Side-chain swaps in an antibody Fv against a response regulator

The target is a response regulator receiver domain protein from Actinomycetes: MTRITIVEDQTILLDSLASAIDAEDDFTVVDKLTDAAAIHASVRIHPVDLVLMDVVTENSSGLSESTKLKRDHPNLKVVIFTAMPDAAFLQEAHEAGVDSFVYKNISTPDLLAVLRSTMQGDSSFPGATALPSFGANELNQREMQVLRLVCAGYARKEIAKKMYLSENTIKSYITQLLAKSGFSSVARLALWAVSSGYIVVQDNDTDCG

The starting binder is an antibody Fv with heavy (HC) and light (LC) variable domains: VH: QVQLQESGPGLVKPSETLSLTCTVSGFSVSSYGWHWVRQAPGKGLEWLGVIEADRSTYYNTPFTSRLTISVDTSKNQFSLKLSSVTAADTAVYYCARDDDLALDHWGQGTLVTVSS VL: EIVLTQSPDFQSVTPKEKVTITCRASQSVIDILHWYQQKPDQSPKLLIKHATTLESGIPSRFSGSGSGTDFTLTINSLEAEDAATYYCQQDYPTLSTFGQGTKLEIK

Predicted starting complex, target first:
């Protein structure tokens, strides 16, 4: 009997997932959380084998909390469950030691299959063969954020303001992005990142707040 | 003029939670990065963590299970909670502002002693 | 974790002399390396940011150099008020670390 905790801030989805998982003979839901930061207290109180974790909750980052969780409980399986088909989040989840990664548009039977295979020691990441790679020089989180803002069309000065960094510091990050990616210009890097799906650009102005 | 002021109990019992607040004057706590750094008596500086303007938090590896940094925009404050403290957590605790990745403003520091 | 190793740990120096303190990073931090001065019972004070940029209000006898893994803080013509402990700090990538410190005393 695999014990599962679900972290999802959308309560209707959370309840629906819990019902679907509990309906299976080999699974039981032992906790339901709406805030990723609460996971650390939950795992001390409720014995758990697998955590199904949303990437972003309103008050906390599921990727950030998953990194801490895998470090403190290396045998605990963590599966990321996200609405954002952003390859950069996929890369960050892999680097955090997340065991599997699924998009929320997955069917219930496919989700259950991923949960079962993850408990058997397999890792499932969508588009692993198409996942862009920067070779051995993986991007850090600040480099990733700079890339997202470049892809969203912000000028260097605007990026500097949004990140509370100087333009010279942003230039240094862009230089590292080009060096790690092998592209000769930021425009070509951005075009590749958007066209390949490595970065998904949202059509609203990304809010500063 | 930017000023940072640490406040909180100077004495904390073992196994309890150390809780400190940094009050920020002259700038909005919603801007910049905000760090906690500590210094055990006679020892060097030890970086604890940061909360960024986008509310992302990064904690030094030994503290990831015990440390929480948060922001209260209504009071223009940011806070430290360090759970399950021991005598090894006795230190002067500093809050600091991150401007362009450098810590350009520091509080005066507050000594926290962990003792029965 | 990026380890910053300062050299020397301690130095007793004569006023007016040139003092050199080094900081070596275990891997490249590009130029995101800062220097702080801490006098007894005081908070640290930023001296040099981004390896080479002198912070406003810091005397011009302080200078910084280096990039990548090897960095140097230089005090040209040491003054008595420069007796303090000096720390380097990196903030690249996202987990910051400090060097162990270098204590300068006046002979």
């Amino acid at each position: 009997m695999t014990r599962i905790t679900i972290v999802e801030d959308q309560t209707i989805l959370l309840d629906s997932l819990a019902s679907a998982i509990d309906a299976e003979d080999d699974f039981t839901v032992v906790d339901k959380l709406t805030d990723a930061a609460a996971i650390h207290a939950s795992v001390r109180i409720h014995p758990v084998d697998l955590v199904l974790m949303d990437v972003v909750t309103e008050n906390s980052s599921g990727l950030s909390e998953s990194t801490k969780l895998k470090r403190d409980h290396p045998n605990l399986k963590v599966v990321i469950f996200t609405a954002m088909p952003d390859a950069a989040f996929l890369q960050e989840a892999h680097e955090a030691g997340v065991d599997s990664f699924v998009y929320k548009n997955i069917s219930t039977p496919d989700l259950l299959a991923v949960l079962r295979s993850t408990m058997q020691g397999d890792s499932s990441f969508p588009g692993a063969t198409a996942l862009p790679s920067f070779g051995a020089n993986e991007l850090n989180q600040r480099e990733m954020q700079v890339l997202r803002l470049v892809c969203a069309g912000y000028a260097r000065k605007e990026i500097a303001k949004k990140m509370y960094l100087s333009e010279n510091t942003i230039k240094s990050y862009i230089t590292q992005l080009l060096a790690k990616s092998g592209f000769s210009s930021v425009a070509r890097l951005a075009l590749w990142a958007v066209s390949s799906g490595y970065i998904v650009v949202q059509d609203n102005d990304t809010d500063c707040g | 003029q930017v000023q940072l002021q640490e406040s909180g109990p100077g004495l904390v019992k073992p196994s309890e939670t150390l809780s400190l607040t940094c009050t920020v004057s002259g700038f909005s706590v919603s801007s910049y990065g905000w760090h906690w750094v500590r210094q055990a008596p006679g020892k060097g500086l030890e970086w604890l963590g940061v909360i960024e303007a986008d509310r992302s938090t990064y904690y030094n590896t030994p503290f990831t299970s015990r440390l929480t940094i948060s922001v209260d925009t209504s009071k223009n404050q940011f806070s430290l909670k360090l759970s399950s403290v021991t005598a090894a957590d006795t230190a002067v605790y500093y809050c600091a502002r991150d401007d362009d990745l450098a810590l350009d403003h520091w509080g005066q520091g507050t000594l926290v002693t962990v003792s029965s | 974790e990026i380890v910053l190793t300062q050299s020397p740990d301690f130095q007793s120096v004569t006023p007016k002399e040139k003092v050199t303190i080094t900081c070596r990073a275990s891997q490249s931090v590009i130029d995101i390396l800062h220097w702080y001065q801490q006098k007894p019972d005081q908070s640290p004070k930023l001296l040099i940011k981004h390896a080479t940029t002198l912070e406003s209000g810091i005397p011009s006898r302080f200078s910084g150099s280096g990039s990548g893994t090897d960095f140097t803080l230089t005090i040209n013509s040491l003054e008595a008020e420069d007796a303090a402990t000096y720390y380097c700090q990196q903030d690249y990538p996202t987990l910051s670390t400090f060097g162990q410190g270098t204590k300068l005393e006046i002979k």

Numbering runs sequentially along each chain, with no antibody scheme. Binder residues always carry HC or LC, and unprefixed residues belong to the target. All structures are predicted, and every effect on binding is computed from them rather than measured.

The site combines the helical residues Q141, R142, E143, Q145, T169, S172, Y173, Q176 and K180 with the loop residues N140, Y164, L165 and S166. At the start, CDR-H3 lies against L165 and S166, while CDR-H2 and CDR-L3 meet at R142. Each step alters the current lead, meaning the best design so far.

Step 1 is LC D91N, in CDR-L3, where the aspartate makes a salt bridge and a backbone hydrogen bond with R142. Upon this swap, the complex is predicted to form more readily, and the variant becomes the current lead. Asparagine keeps the backbone bond and replaces the salt bridge with a hydrogen bond, while LC Y92 gains backbone hydrogen bonds to R142 and Y173. Since HC E52 already pairs with R142, a second carboxylate may cost more to strip of water than it repays.

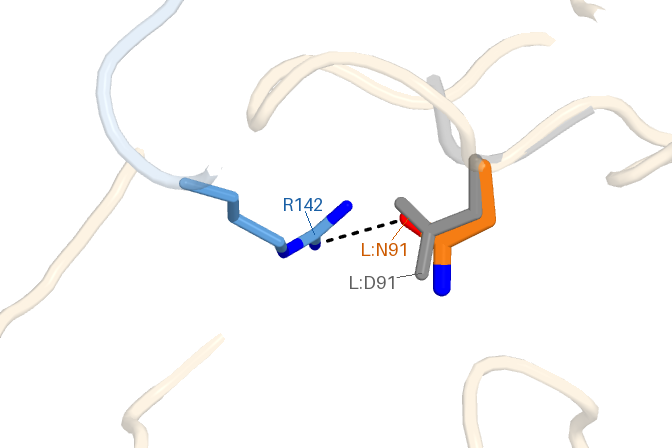
LC D91N beside target R142, with the old binder laid onto the new pose, the old side chain in gray, the new in orange and the target in blue. The close-ups each come from a single predicted structure, whose polar contacts are dashed; the text follows the consensus of the predictions, so the two can differ.

Step 2 is HC D100H, in CDR-H3. The aspartate rests on S166 and hydrogen bonds to its backbone, its side chain and T169. The variant's predicted affinity is far lower than that of the current lead, so the swap is dropped. No reliable binding pose emerges. A carboxylate can accept hydrogen bonds from several closely spaced donors, an arrangement that the bulkier histidine ring probably cannot reproduce.

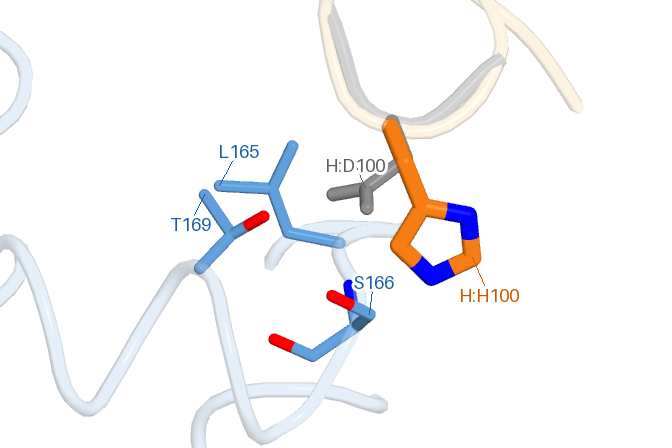
HC D100H laid onto the earlier pose, with target L165, S166 and T169.

Step 3 moves next door with HC L101I. The leucine nestles among R142, L165, T169 and Y173. Relative to the current lead, the swap is expected to be very detrimental to binding, and leucine stays. The variant cannot be placed on the target with confidence. Isoleucine has the same volume but branches closer to the backbone, which suggests that this pocket selects for shape as well as hydrophobicity.

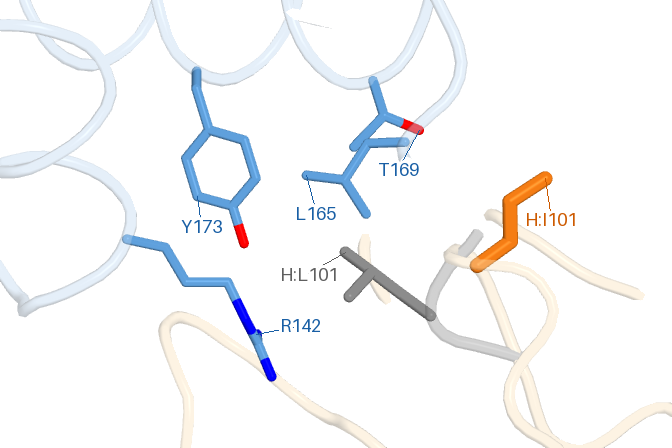
HC L101I laid onto the earlier pose, with target R142, L165, T169 and Y173.

Step 4 looks at HC R55Y, in CDR-H2, where the arginine has no lasting contact with the target. The predicted call is reduced binding, and the swap is set aside. Tyrosine finds no steady partner either. Elsewhere, LC D31 gains a hydrogen bond to S172, but LC N91 and LC Y92 lose their hydrogen bonds to R142. Those losses may account for the decline, though the contacts do not explain how the effect reaches the other chain.

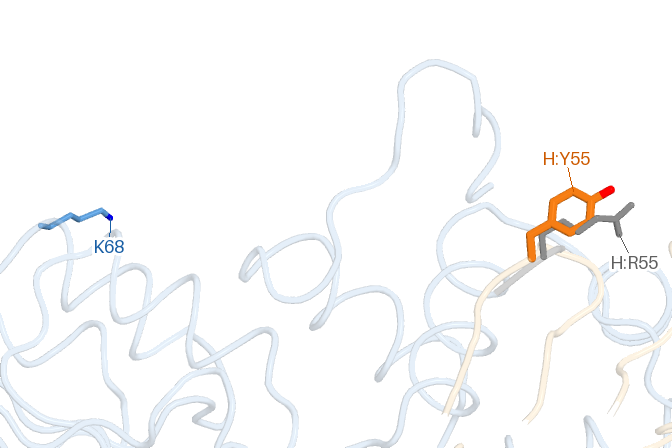
HC R55Y, shown with target K68.

Step 5 is HC L101F, replacing the leucine that touches R142, L165, T169 and Y173. With this swap, the binder is predicted to engage the target far less readily, so the current lead stands. There is no trustworthy pose from which to read new contacts. The aromatic ring is probably too large or too rigid, and together with isoleucine it points to a close fit around leucine.

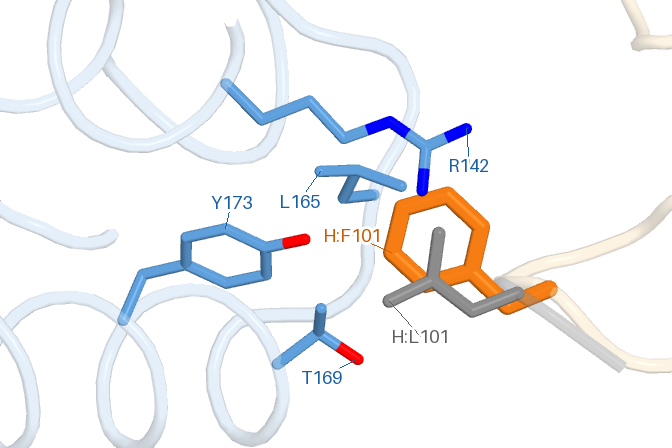
HC L101F among target R142, L165, T169 and Y173.

Step 6, HC D100I, replaces the aspartate that hydrogen bonds to S166 and T169. In comparison to the current lead, this binder shows a large loss of computed affinity and is discarded. Its position on the target is uncertain. An isoleucine side chain cannot accept hydrogen bonds, so it would presumably cover the target's polar groups while leaving them without a partner.

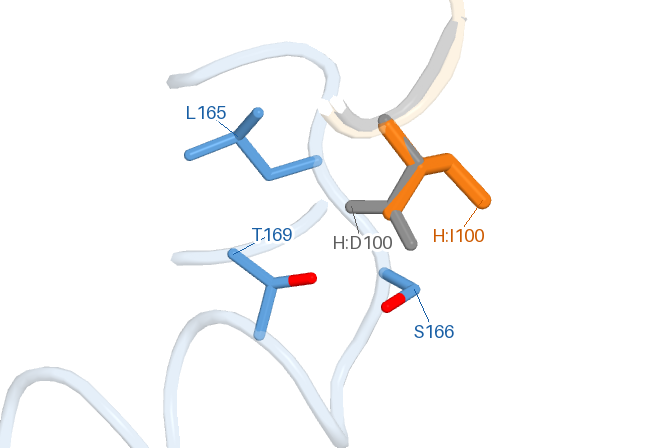
HC D100I laid onto the earlier pose, with target L165, S166 and T169.

Step 7 is LC Y92L, in CDR-L3. The tyrosine lies against Y173 and Q176, hydrogen bonds to E143, and makes backbone hydrogen bonds with R142 and Y173. Upon this swap, the modelled complex forms far less readily, and tyrosine is retained. No convincing pose is found. Leucine offers neither a flat ring nor a hydroxyl, so it probably gives up packing and polar contacts together.

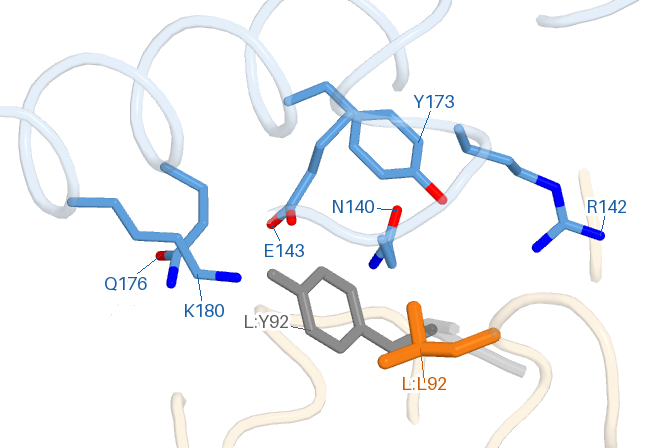
LC Y92L with target N140, R142, E143, Y173, Q176 and K180.

Step 8 is HC A53D, in CDR-H2, where the alanine touches Y164. Compared with the current lead, the variant's affinity appears far lower in the prediction, and it goes no further. The binder has no well-defined placement. A plausible cause is that a carboxylate pressed against an aromatic ring loses its surrounding water without gaining a compensating charge.

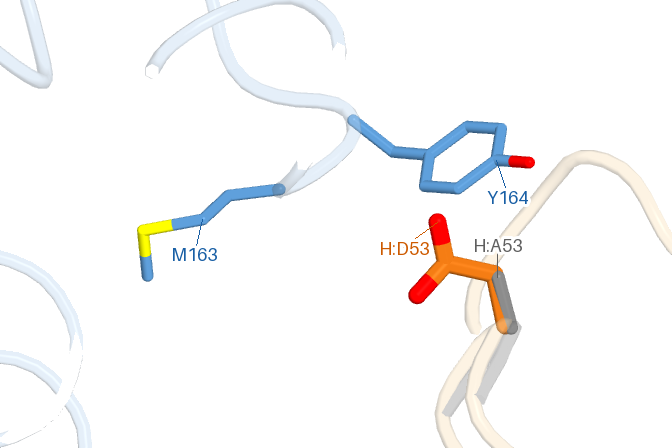
HC A53D laid onto the earlier pose, with target M163 and Y164.

Step 9 is HC T57E, also in CDR-H2, where the threonine makes no consistent target contact. The swap is predicted to be highly beneficial for binding, and it joins LC D91N in the current lead. The glutamate lies against K68 and forms a salt bridge with it. Meanwhile LC I30 gains packing against S172, LC D31 a hydrogen bond to S172, and LC Y92 a hydrogen bond to Q176. The longer, acidic side chain reaches a lysine outside the main site, and the benefit may come from that pairing, from a better seated light chain, or from both.

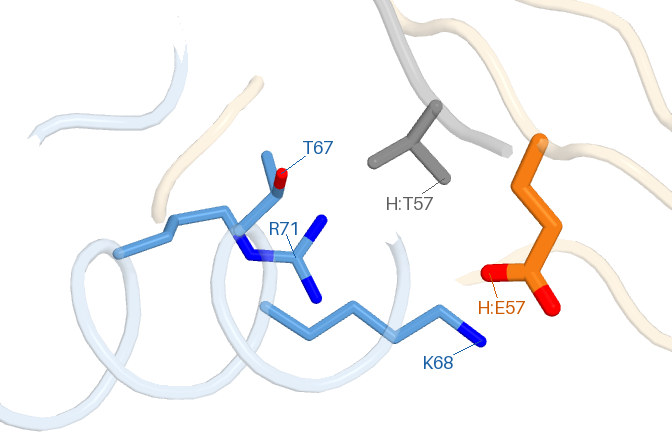
HC T57E with target T67, K68 and R71.

Step 10 looks at LC Y92S. The tyrosine now hydrogen bonds to E143, Q176 and K180, packs against E143, Y173 and Q176, and retains its backbone bonds. The prediction is sharply reduced binding, so the swap is not kept. Serine only grazes R142. LC I30 picks up Y173 but leaves S172, and LC P93 settles against R142. The HC E57 salt bridge and the side-chain bond from LC N91 to R142 both disappear. As with leucine, the likely problem is the missing ring, which fills space and carries the hydroxyl out to its partners.

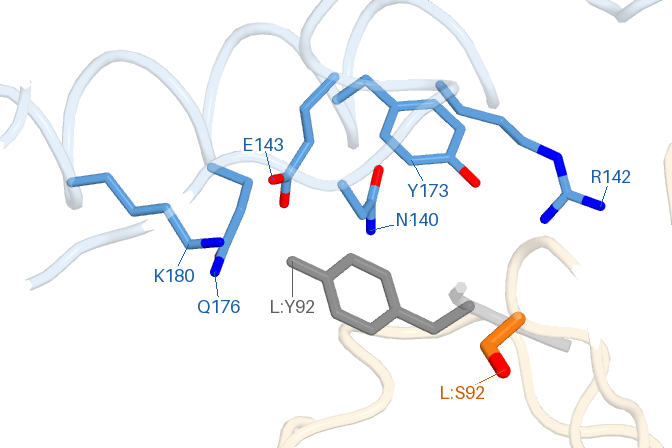
LC Y92S with target N140, R142, E143, Y173, Q176 and K180.

Step 11 is HC E52R, at the CDR-H2 glutamate that forms a salt bridge with R142. The binder is now expected to bind far less readily, and the current lead is unchanged. No dependable pose results. Reversing the charge removes the salt bridge and probably sets two arginines against each other.

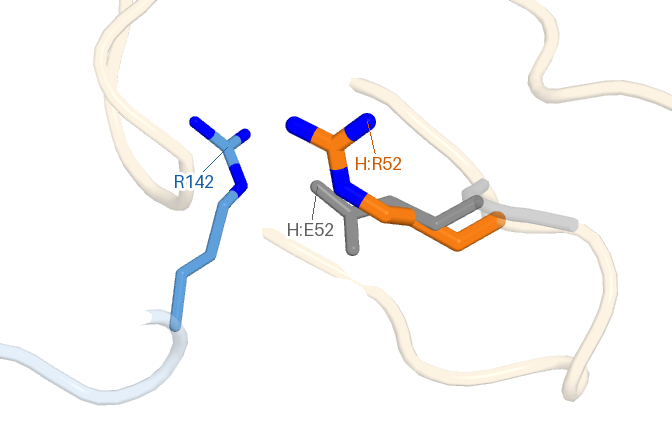
HC E52R laid onto the earlier pose, with target R142.

Step 12 is HC E52D, at the same partner of R142. In comparison to the current lead, this binder shows a large predicted loss of affinity, so glutamate stays. Again the pose is unresolved. Aspartate keeps the charge but is one methylene shorter, so the two swaps together suggest that this position needs both negative charge and reach.

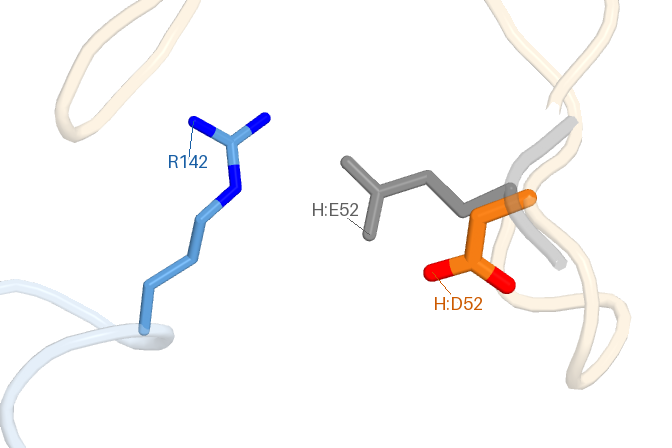
HC E52D laid onto the earlier pose, with target R142.

Step 13 is LC P93D, in CDR-L3, where the proline makes a backbone hydrogen bond to R142. Upon this swap, the complex is predicted to form more readily, and the variant becomes the current lead. The aspartate itself only brushes N140 and R142. LC I30 and LC I32 gain packing against Y173, and LC Y92 trades its hydrogen bond to Q176 for one to N140. The HC E57 salt bridge to K68 and the LC N91 side-chain bond to R142 are lost. Removing proline's constraint may let the light chain settle against Y173, although such mixed changes do not fully explain the gain.

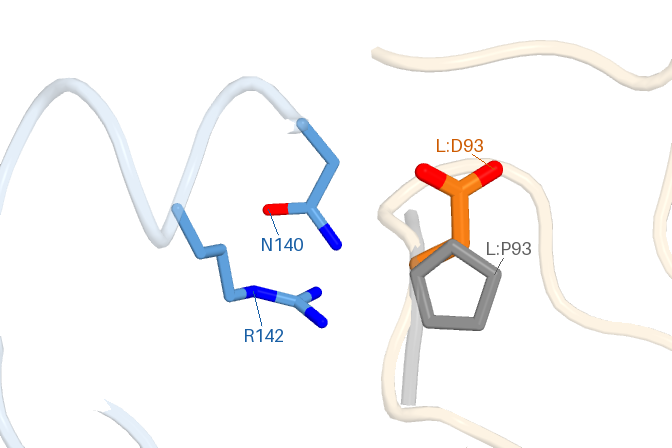
LC P93D with target N140 and R142.

Step 14 is HC A53V, at the alanine lying against Y164. The variant's computed affinity seems about the same as that of the current lead, which keeps alanine. Valine rests on Y164 too. A little extra nonpolar bulk is apparently tolerated, so the earlier trouble with aspartate more likely reflects charge than size.

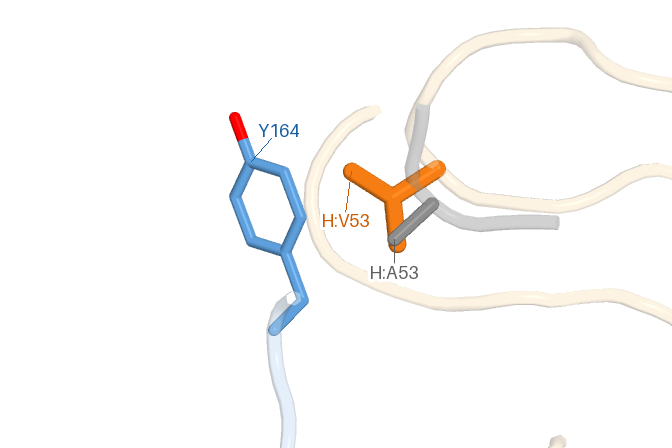
HC A53V beside target Y164.

Step 15 is HC D100Q, at the aspartate that still holds S166 and T169. Relative to the current lead, the swap is predicted to be strongly detrimental, and it is left behind. The variant yields no credible pose. Glutamine can hydrogen bond, but it is longer and uncharged. Taken with histidine and isoleucine, it suggests that this spot needs a short carboxylate.

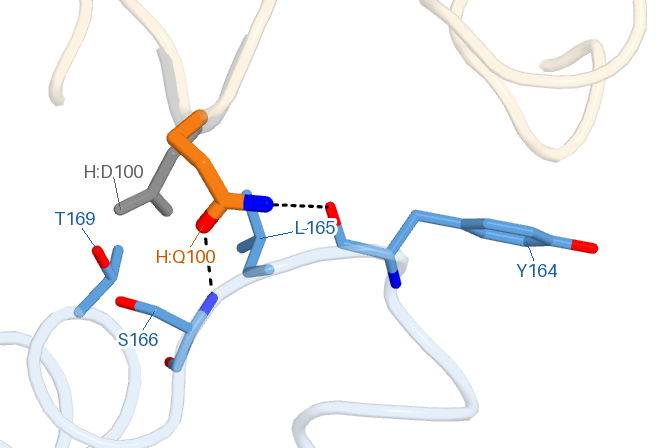
HC D100Q with target Y164, L165, S166 and T169.

Step 16 looks at LC N91G, where the asparagine now holds R142 only through a backbone hydrogen bond. The predicted call is essentially no change in binding, and asparagine stays. Glycine makes the same bond. The side chain therefore seems dispensable in this setting, which fits the idea that LC D91N helps mainly by removing a charge.

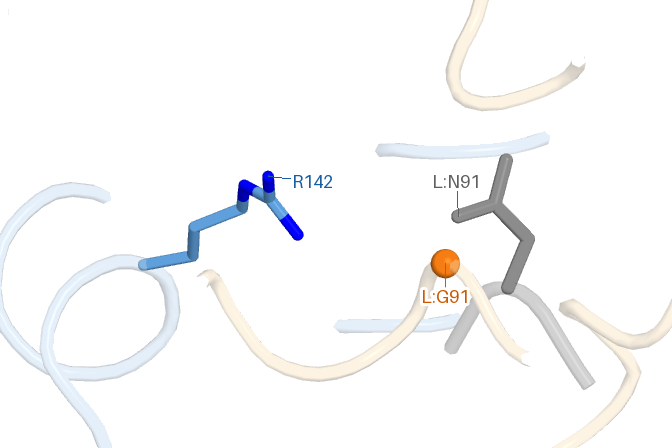
LC N91G beside target R142.

The best design overall carries HC T57E and LC D91N/P93D, and is predicted to bind far better than the start, with a confidently modelled interface: VH: QVQLQESGPGLVKPSETLSLTCTVSGFSVSSYGWHWVRQAPGKGLEWLGVIEADRSEYYNTPFTSRLTISVDTSKNQFSLKLSSVTAADTAVYYCARDDDLALDHWGQGTLVTVSS VL: EIVLTQSPDFQSVTPKEKVTITCRASQSVIDILHWYQQKPDQSPKLLIKHATTLESGIPSRFSGSGSGTDFTLTINSLEAEDAATYYCQQNYDTLSTFGQGTKLEIK

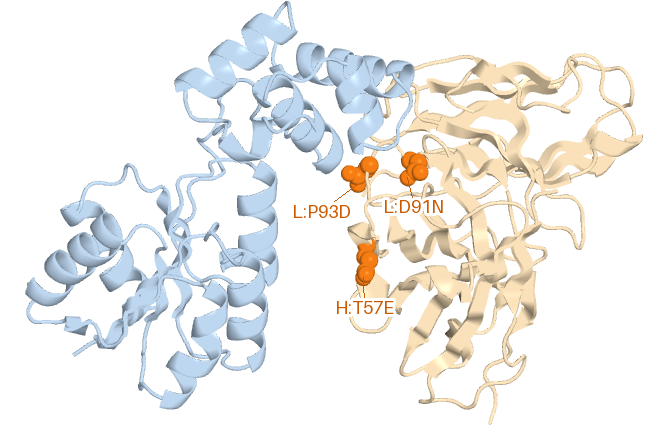
The whole final complex, with the target in pale blue, the binder in pale orange, and HC T57E and LC D91N/P93D as orange spheres.

For this target, the predictions favor an interface built on four side chains. HC E52 supplies an acid long enough to reach R142, and HC D100 a short acid for S166 and T169. HC L101 fits a leucine against L165 and Y173. LC Y92 lays a ring against Y173 and Q176 while hydrogen bonding to N140, E143 and K180. Around them, LC I30 and LC I32 add hydrophobic packing against Y173, LC D31 bonds to S172, and LC T94 to Q141.

The predictions also favor a small nonpolar residue at HC 53, an uncharged one at LC 91, aspartate over proline at LC 93, and glutamate at HC 57, although its salt bridge to K68 does not persist. They disfavor an acid against Y164, a positive charge facing R142 and tyrosine at HC 55. Above all, they disfavor every replacement tried at the four core positions, even ones as mild as leucine to isoleucine or glutamate to aspartate.